Interviewer: What is the starting design, and how does it sit on its target?

Designer: It is a nanobody of 119 residues, and it has no reliably predicted position on the target, an RlpA-like double-psi beta-barrel domain-containing protein from Agaricomycetes incertae sedis. All structures and binding outcomes here are computed estimates, and none has been measured.

Interviewer: The target sequence is: MQFSMIAKFALLSLAASFAHGTPLASGEGQLERRQSYSNARMTWYNADGTGSCGNTVTNSEYIVALDSALYDSGAHCGKSITIEYDGKTAQATIADECPGCPSGGLDLTESLFEHFASLDVGVIYGDWYYN

The starting nanobody is: QVQLVESGGGLVQAGGSLRLSCAASGSIFSDNVMGWYRQAPGKQRELVATITSGGSTDYADSVKGRFTISRDNAKNTVYLQMNSLKPEDTAVYYCRHYDYLDGGHKYYWGQGTQVTVSS

The two are predicted to dock like this:
């Protein structure tokens, strides 16, 4: 399944209420969200075997790698997040570290990225939060 | 594909030193990060140190001042000099190679080398 889709970039670059790991203030849909990230850079990677959390990861699972600061020596391993992009959502599990990701950025398994956009798009900018 | 071969693990007395090596071979992208992780029994795998192809380094707080990561880009080899070893440094140490690819990343692990620090 291969779709040529132009990456959708985030609506606003300001994100003052979302500066570098600041919790989302909107509270929409939930009483409150302790941590959320807007306009986060999201790429995909070839997951193969053991992730940095120590568990086996496959390209067909919905997992993400966190940037090294958020990975925080595995402190968030196994936690669930929700990703939103272009009107689509998915839940994923933190299972790896992405040393090349910027603050708040995610590296998605191939299947997870494909839920949102064709792999050929390469990079998308979306929102995510801890569940 | 990238293959990683680790060496230099072993048994050492507390306060001693070891030097780990990890040679990468195969289809290696010139801009990359190499690093060391470790996993003690019953614990999650944790980052120890990373080094970019440009030489920038980062260390876990628990090893700062005791461990030094370095690399030889001509040999695609990363080293971990471990000094002032403590029993809590006992773990399997894994080399990791992280390729930067436009539109995708590839991560690779070695098979690990055991480091055991006796008290």
């Amino acid at each position: 399944m291969q779709f040529s889709m132009i990456a959708k970039f985030a609506l606003l670059s300001l994100a003052a209420s979302f500066a570098h790991g600041t919790p989302l203030a909107s509270g929409e849909g939930q009483l409150e969200r302790r941590q959320s990230y807007s306009n986060a850079r999201m790429t995909w990677y070839n997951a193969d075997g053991t992730g940095s959390c120590g568990n086996t990861v496959t390209n067909s699972e919905y997992i993400v790698a966190l940037d090294s600061a958020l990975y925080d020596s595995g402190a968030h391993c196994g936690k669930s997040i929700t990703i939103e992009y272009d009107g689509k959502t998915a839940q994923a599990t933190i299972a790896d570290e992405c040393p090349g990701c910027p603050s708040g950025g995610l590296d998605l398994t191939e299947s997870l990225f494909e839920h949102f956009a064709s792999l050929d798009v390469g990079v998308i900018y979306g929102d995510w939060y801890y569940n | 594909q990238v293959q990683l071969v680790e060496s230099g693990g072993g048994l050492v007395q507390a306060g001693g030193s070891l030097r780990l090596s990890c040679a990468a071979s195969g289809s290696i992208f010139s801009d990359n990060v190499m690093g060391w992780y470790r996993q003690a029994p019953g614990k999650q795998r944790e980052l120890v140190a990373t080094i970019t192809s440009g030489g920038s380094t980062d260390y876990a707080d628990s090893v700062k001042g005791r461990f030094t990561i370095s690399r030889d880009n001509a040999k695609n080899t990363v080293y971990l000099q471990m000094n002032s070893l403590k029993p809590e440094d006992t773990a399997v140490y894994y080399c990791r190679h992280y390729d930067y690819l436009d539109g995708g990343h590839k991560y690779y692990w070695g098979q690990g080398t055991q480091v055991t620090v006796s008290s």

Both are numbered sequentially along the chain, with no antibody numbering scheme. What happens in the first step, G103E?

Designer: The binder's G103 lies in CDR3, the third binding loop, and has no contacts we can trust. With glutamate there, predicted binding is about the same. The nanobody still has no settled pose, so the added charge apparently offers no foothold. The starting design stays.

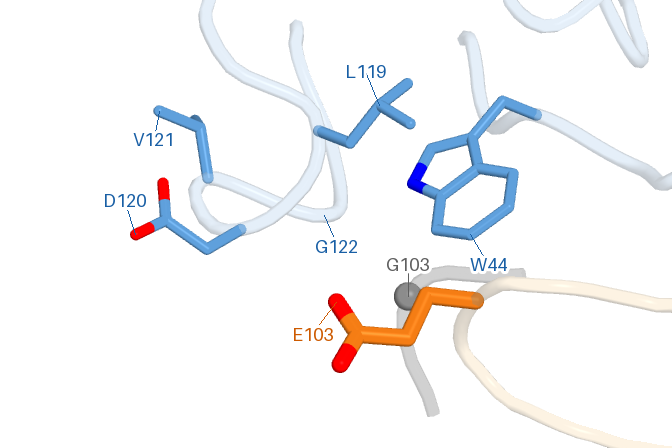
G103E near target W44, L119, D120, V121 and G122, with the old side chain gray, the new one orange and target residues blue. In every panel, a dashed line is a polar contact in that particular model; only those that persist from model to model count as bonds in the text.

Interviewer: And G103M, at that same glycine?

Designer: Predicted affinity is higher, and this becomes the best design so far. A credible pose appears, with M103 lying against the target's W44 and G122. Methionine is flexible and nonpolar, so it probably suits the tryptophan surface better than a charged glutamate does.

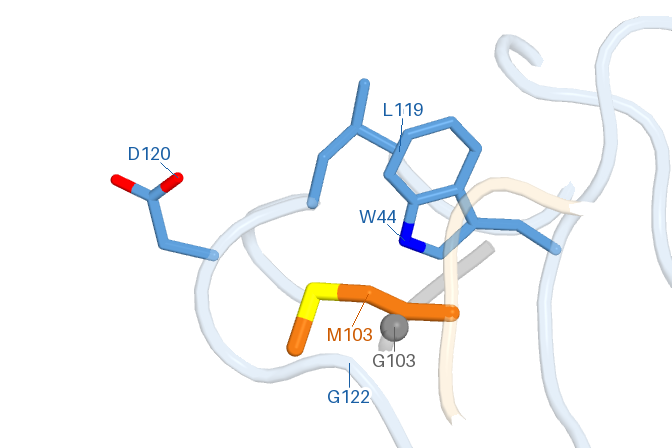
G103M with target W44, L119, D120 and G122.

Interviewer: What does R96G do to that design?

Designer: The binder's R96, at the base of CDR3, forms a salt bridge with the target's D96. Replacing it with glycine makes predicted binding far weaker, and the pose becomes uncertain. The charge pair probably helps locate the loop, though glycine could also loosen the backbone. Arginine stays.

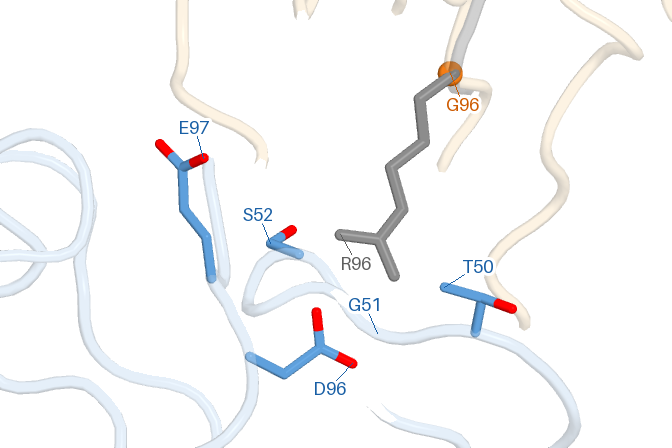
R96G with target T50, G51, S52, D96 and E97.

Interviewer: What about R96N, which puts a polar side chain there?

Designer: It replaces the same salt bridge to target D96, and predicted affinity is again much lower. No dependable pose emerges. Asparagine can hydrogen-bond, but it is short and neutral, which suggests that polarity alone is not enough. The edit is dropped.

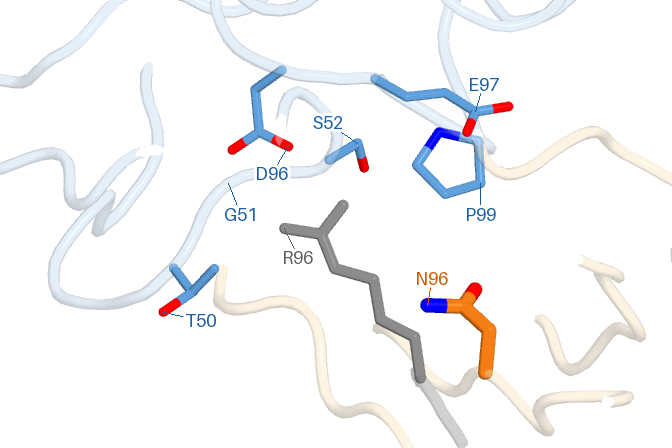
R96N with target T50, G51, S52, D96, E97 and P99.

Interviewer: How does Y107W fare?

Designer: The binder's Y107, in CDR3, rests against target Y45 and D96 and hydrogen-bonds to target D107. With tryptophan, predicted binding is much weaker, so tyrosine stays. The variant cannot be placed with confidence. The larger ring may fit poorly, and it lacks the hydroxyl that can reach an aspartate.

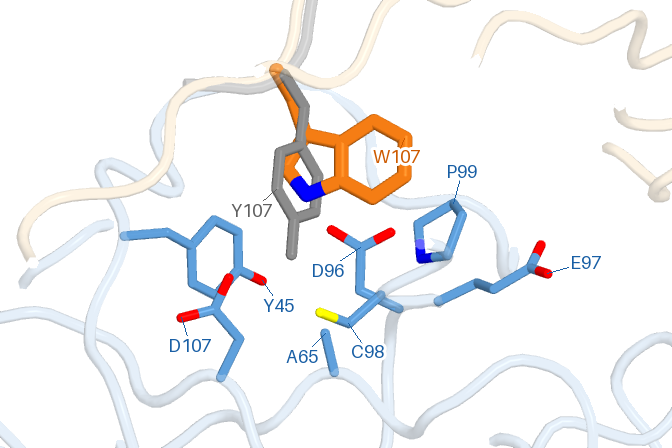
Y107W, laid onto the earlier design's pose, with target Y45, A65, D96, P99 and D107.

Interviewer: And Y107R?

Designer: It replaces the same ring contacts and hydrogen bond. Predicted affinity is lower, and the edit is not kept. The arginine forms a salt bridge with target D96 and hydrogen bonds to the backbone of target A47, D48 and T50. These apparently do not make up for leaving the target's Y45 and D107.

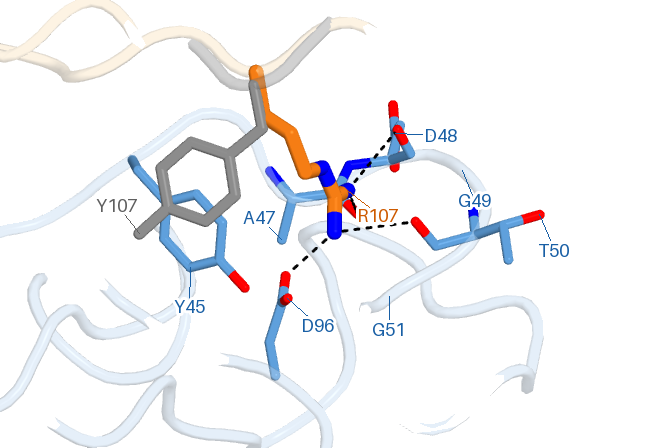
Y107R with target Y45, A47, D48, T50 and D96.

Interviewer: What comes of G104D?

Designer: The binder's G104, in CDR3, only grazes target W44 and Y45. Aspartate gives weaker predicted binding, so glycine remains. D104 just brushes target N46, and the surrounding contacts shift. Binder H105 gains packing and a hydrogen bond with target W44, and binder K106 bonds to the backbone of target D48. However, binder M103 leaves target W44 and G122, and binder Y98 leaves target C98. Glycine may permit a loop shape that aspartate disturbs.

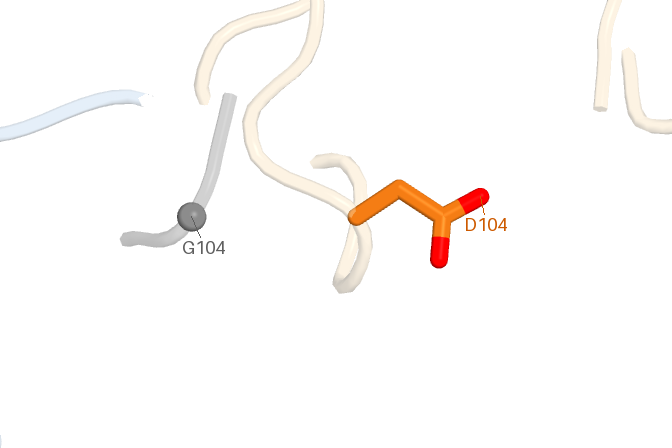
G104D, with the old binder laid onto the new pose and no target residue near enough to be drawn.

Interviewer: What about its neighbor, with H105G?

Designer: The binder's H105 lies against target T43, Y45 and D107 and hydrogen-bonds to that aspartate. Its backbone also pairs with the backbone of target W44 and N46. With glycine, predicted affinity is lower. Only the backbone bond to N46 survives at this position, although binder G104 adds another to the same residue. The histidine ring likely supplies both packing and a polar partner, and it is retained.

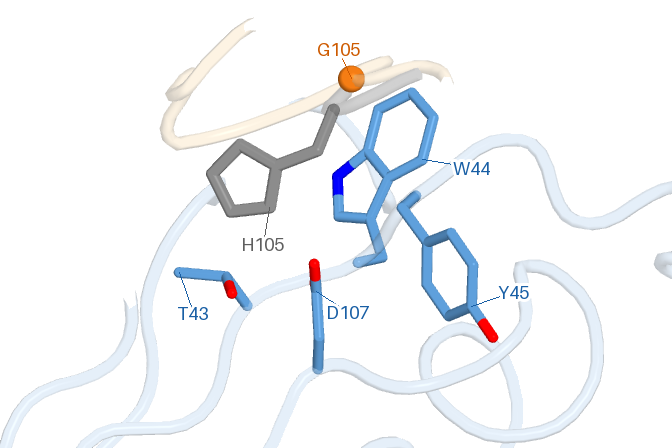
H105G with target T43, W44, Y45 and D107.

Interviewer: What does R96L give?

Designer: This swaps the arginine that pairs with target D96 for a nonpolar side chain. Predicted binding is weaker, and the pose is unresolved. The drop is smaller than with glycine or asparagine, so bulk may count for something, but all three lack the positive charge. R96 stays.

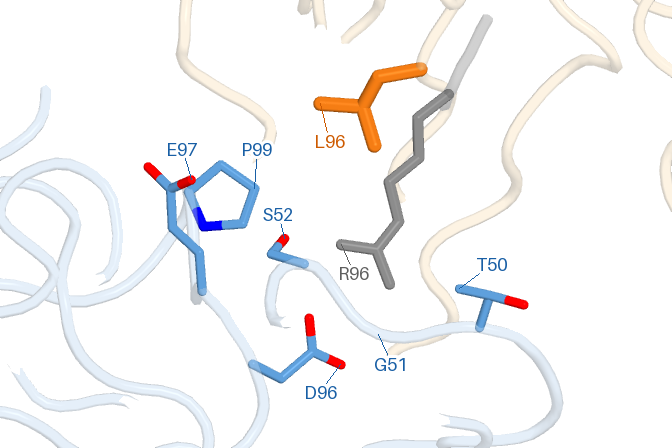
R96L with target T50, G51, S52, D96, E97 and P99.

Interviewer: How about Y100E?

Designer: The binder's Y100, in CDR3, leans on the target's G100. With glutamate, predicted affinity is essentially unchanged. E100 makes no consistent contact with the target, which suggests that the tyrosine contributes little in this design. The best design so far still carries G103M alone.

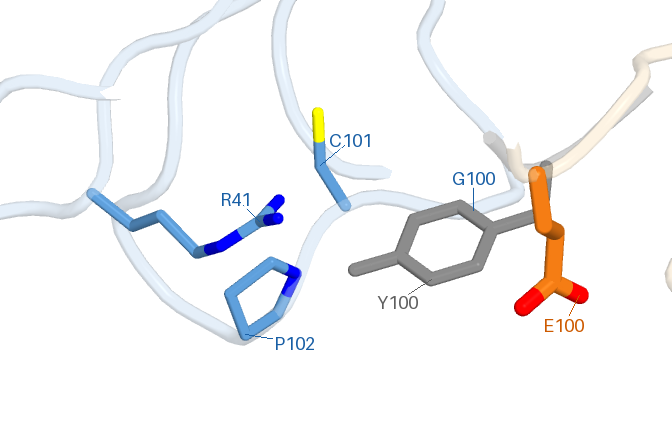
Y100E with target R41, G100, C101 and P102.

Interviewer: What happens with V33I?

Designer: The binder's V33, in CDR1, touches the target's P99. Isoleucine makes predicted binding stronger, and the edit is carried forward. I33 touches the same proline, but its neighbors rearrange. Binder Y100 gains contact with target C98 and a hydrogen bond to the backbone of target G100, while binder Y98 loses contact with both. The extra carbon may improve the fit around the proline and reseat CDR3 on this target loop.

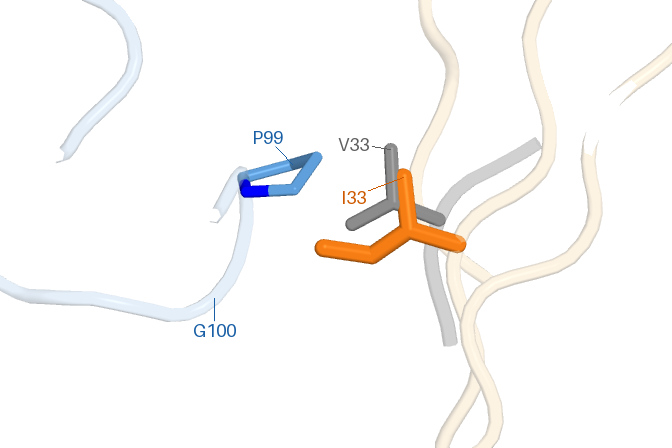
V33I with target P99 and G100.

Interviewer: With I33 in place, what does Y107R do?

Designer: Binder Y107 still sits against target Y45 and D96 and bonds to target D107. This time predicted affinity is far lower, and the edit is discarded. There is no trustworthy pose, so the contacts cannot explain why the penalty is larger. In neither design does arginine appear to stand in for tyrosine.

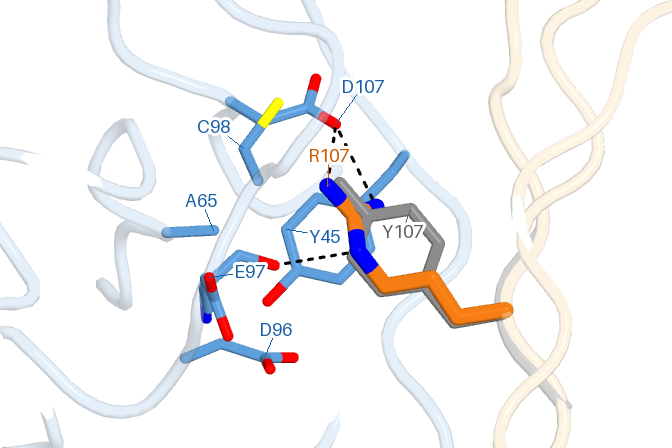
Y107R with target Y45, A65, D96, E97, C98 and D107.

Interviewer: And Y98W?

Designer: The binder's Y98, in CDR3, now touches just the target's P99. With tryptophan, predicted binding is much stronger, giving a new best design so far. W98 keeps the proline contact and adds a hydrogen bond to the backbone of target E97. Binder L47, in the framework, also comes against E97, and binder Y107 reaches target A65. Tryptophan offers a broad ring for the proline and an NH for a backbone carbonyl, which plausibly seats the whole nanobody more snugly.

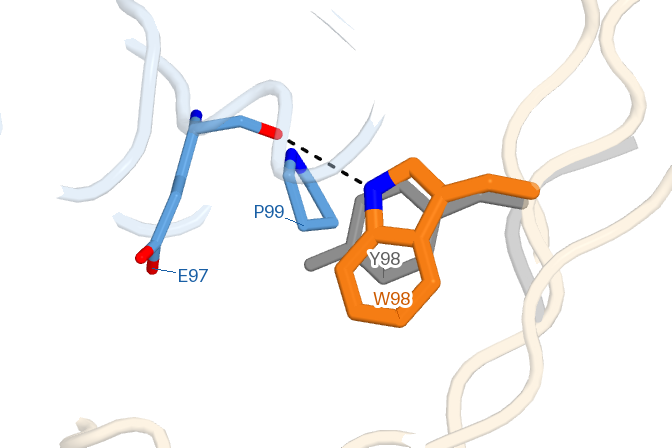
Y98W with target E97 and P99.

Interviewer: What does Y100V do from there?

Designer: Binder Y100 now covers target C98 and G100 and hydrogen-bonds to the backbone of G100. Valine leaves predicted affinity much lower, so tyrosine is kept. V100 has no lasting contact with the target. Binder D102 gains a salt bridge to target R41 and touches target V123, and binder M103 picks up target W44. But binder H105 loses target T43 and its backbone bond to W44, and binder Y107 loses target A65.

Glutamate was tolerated when this tyrosine made fewer contacts, so the position may have become more important since. The two substitutions differ, though, so that is only an inference.

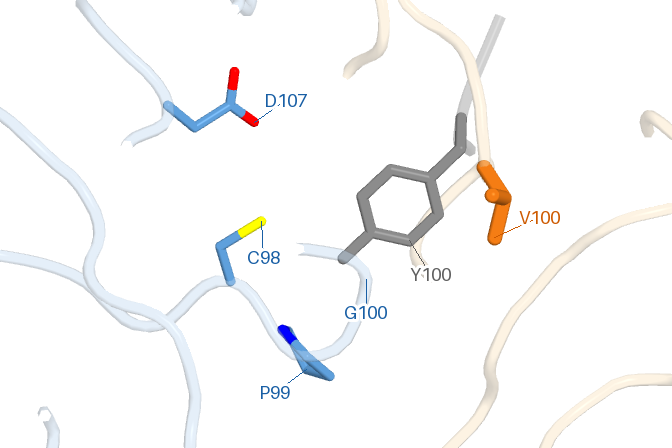
Y100V with target C98, P99, G100 and D107.

Interviewer: What about Y107V?

Designer: Binder Y107 lies against target Y45, A65 and D96, with its hydrogen bond to target D107. Predicted binding is far weaker with valine, and the edit is not kept. V107 touches only target Y45, and the binder's framework W109 loses target S52. Together with tryptophan and arginine, this suggests that the site needs both the shape of tyrosine and its hydroxyl.

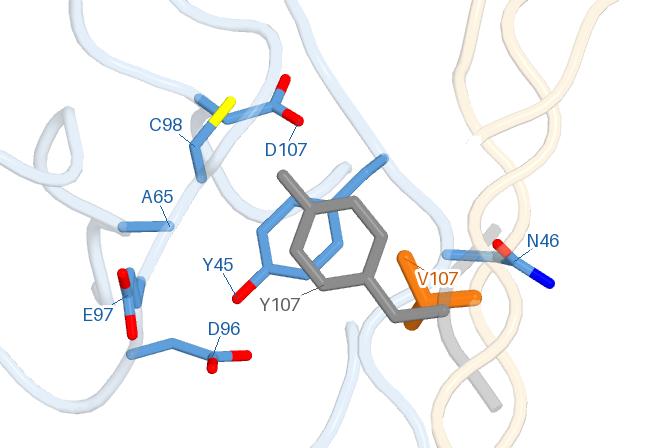
Y107V with target Y45, A65, D96, E97 and D107.

Interviewer: Which design is best overall?

Designer: The one with G103M, V33I and Y98W. Its predicted affinity is far higher than the starting design's, and its modelled interface is confident. Its sequence is: QVQLVESGGGLVQAGGSLRLSCAASGSIFSDNIMGWYRQAPGKQRELVATITSGGSTDYADSVKGRFTISRDNAKNTVYLQMNSLKPEDTAVYYCRHWDYLDMGHKYYWGQGTQVTVSS

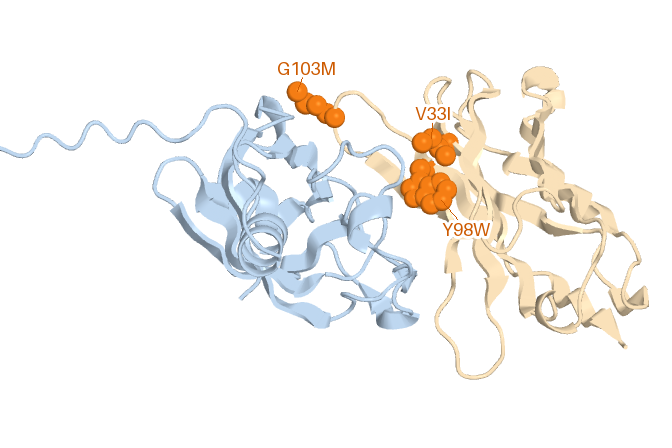
The whole final complex, with the target pale blue, the binder pale orange and the side chains that differ from the start as orange spheres.

Interviewer: What does this target want from a binder?

Designer: Around the target loop from D96 to G100, the predictions favor a positive charge and close packing. That means arginine at binder position 96 for the aspartate, isoleucine at 33 and tryptophan at 98 for the proline, and tyrosine at 100 alongside them. Near the target's Y45 and D107, they favor rings that can also hydrogen-bond: histidine at binder position 105 and tyrosine at 107. Glycine is preferred to aspartate at binder 104, and methionine suits 103, where it ends up against target D120 and G122. The binder's Y37, L47, T50 and W109 also make contact, but no edit tests them.

The predictions argue against removing the charge at binder 96, shrinking the rings at 100 or 105 in this interface, or replacing the tyrosine at 107. A new salt bridge is not reason enough for an edit when it costs the packing that appears to hold CDR3 in place.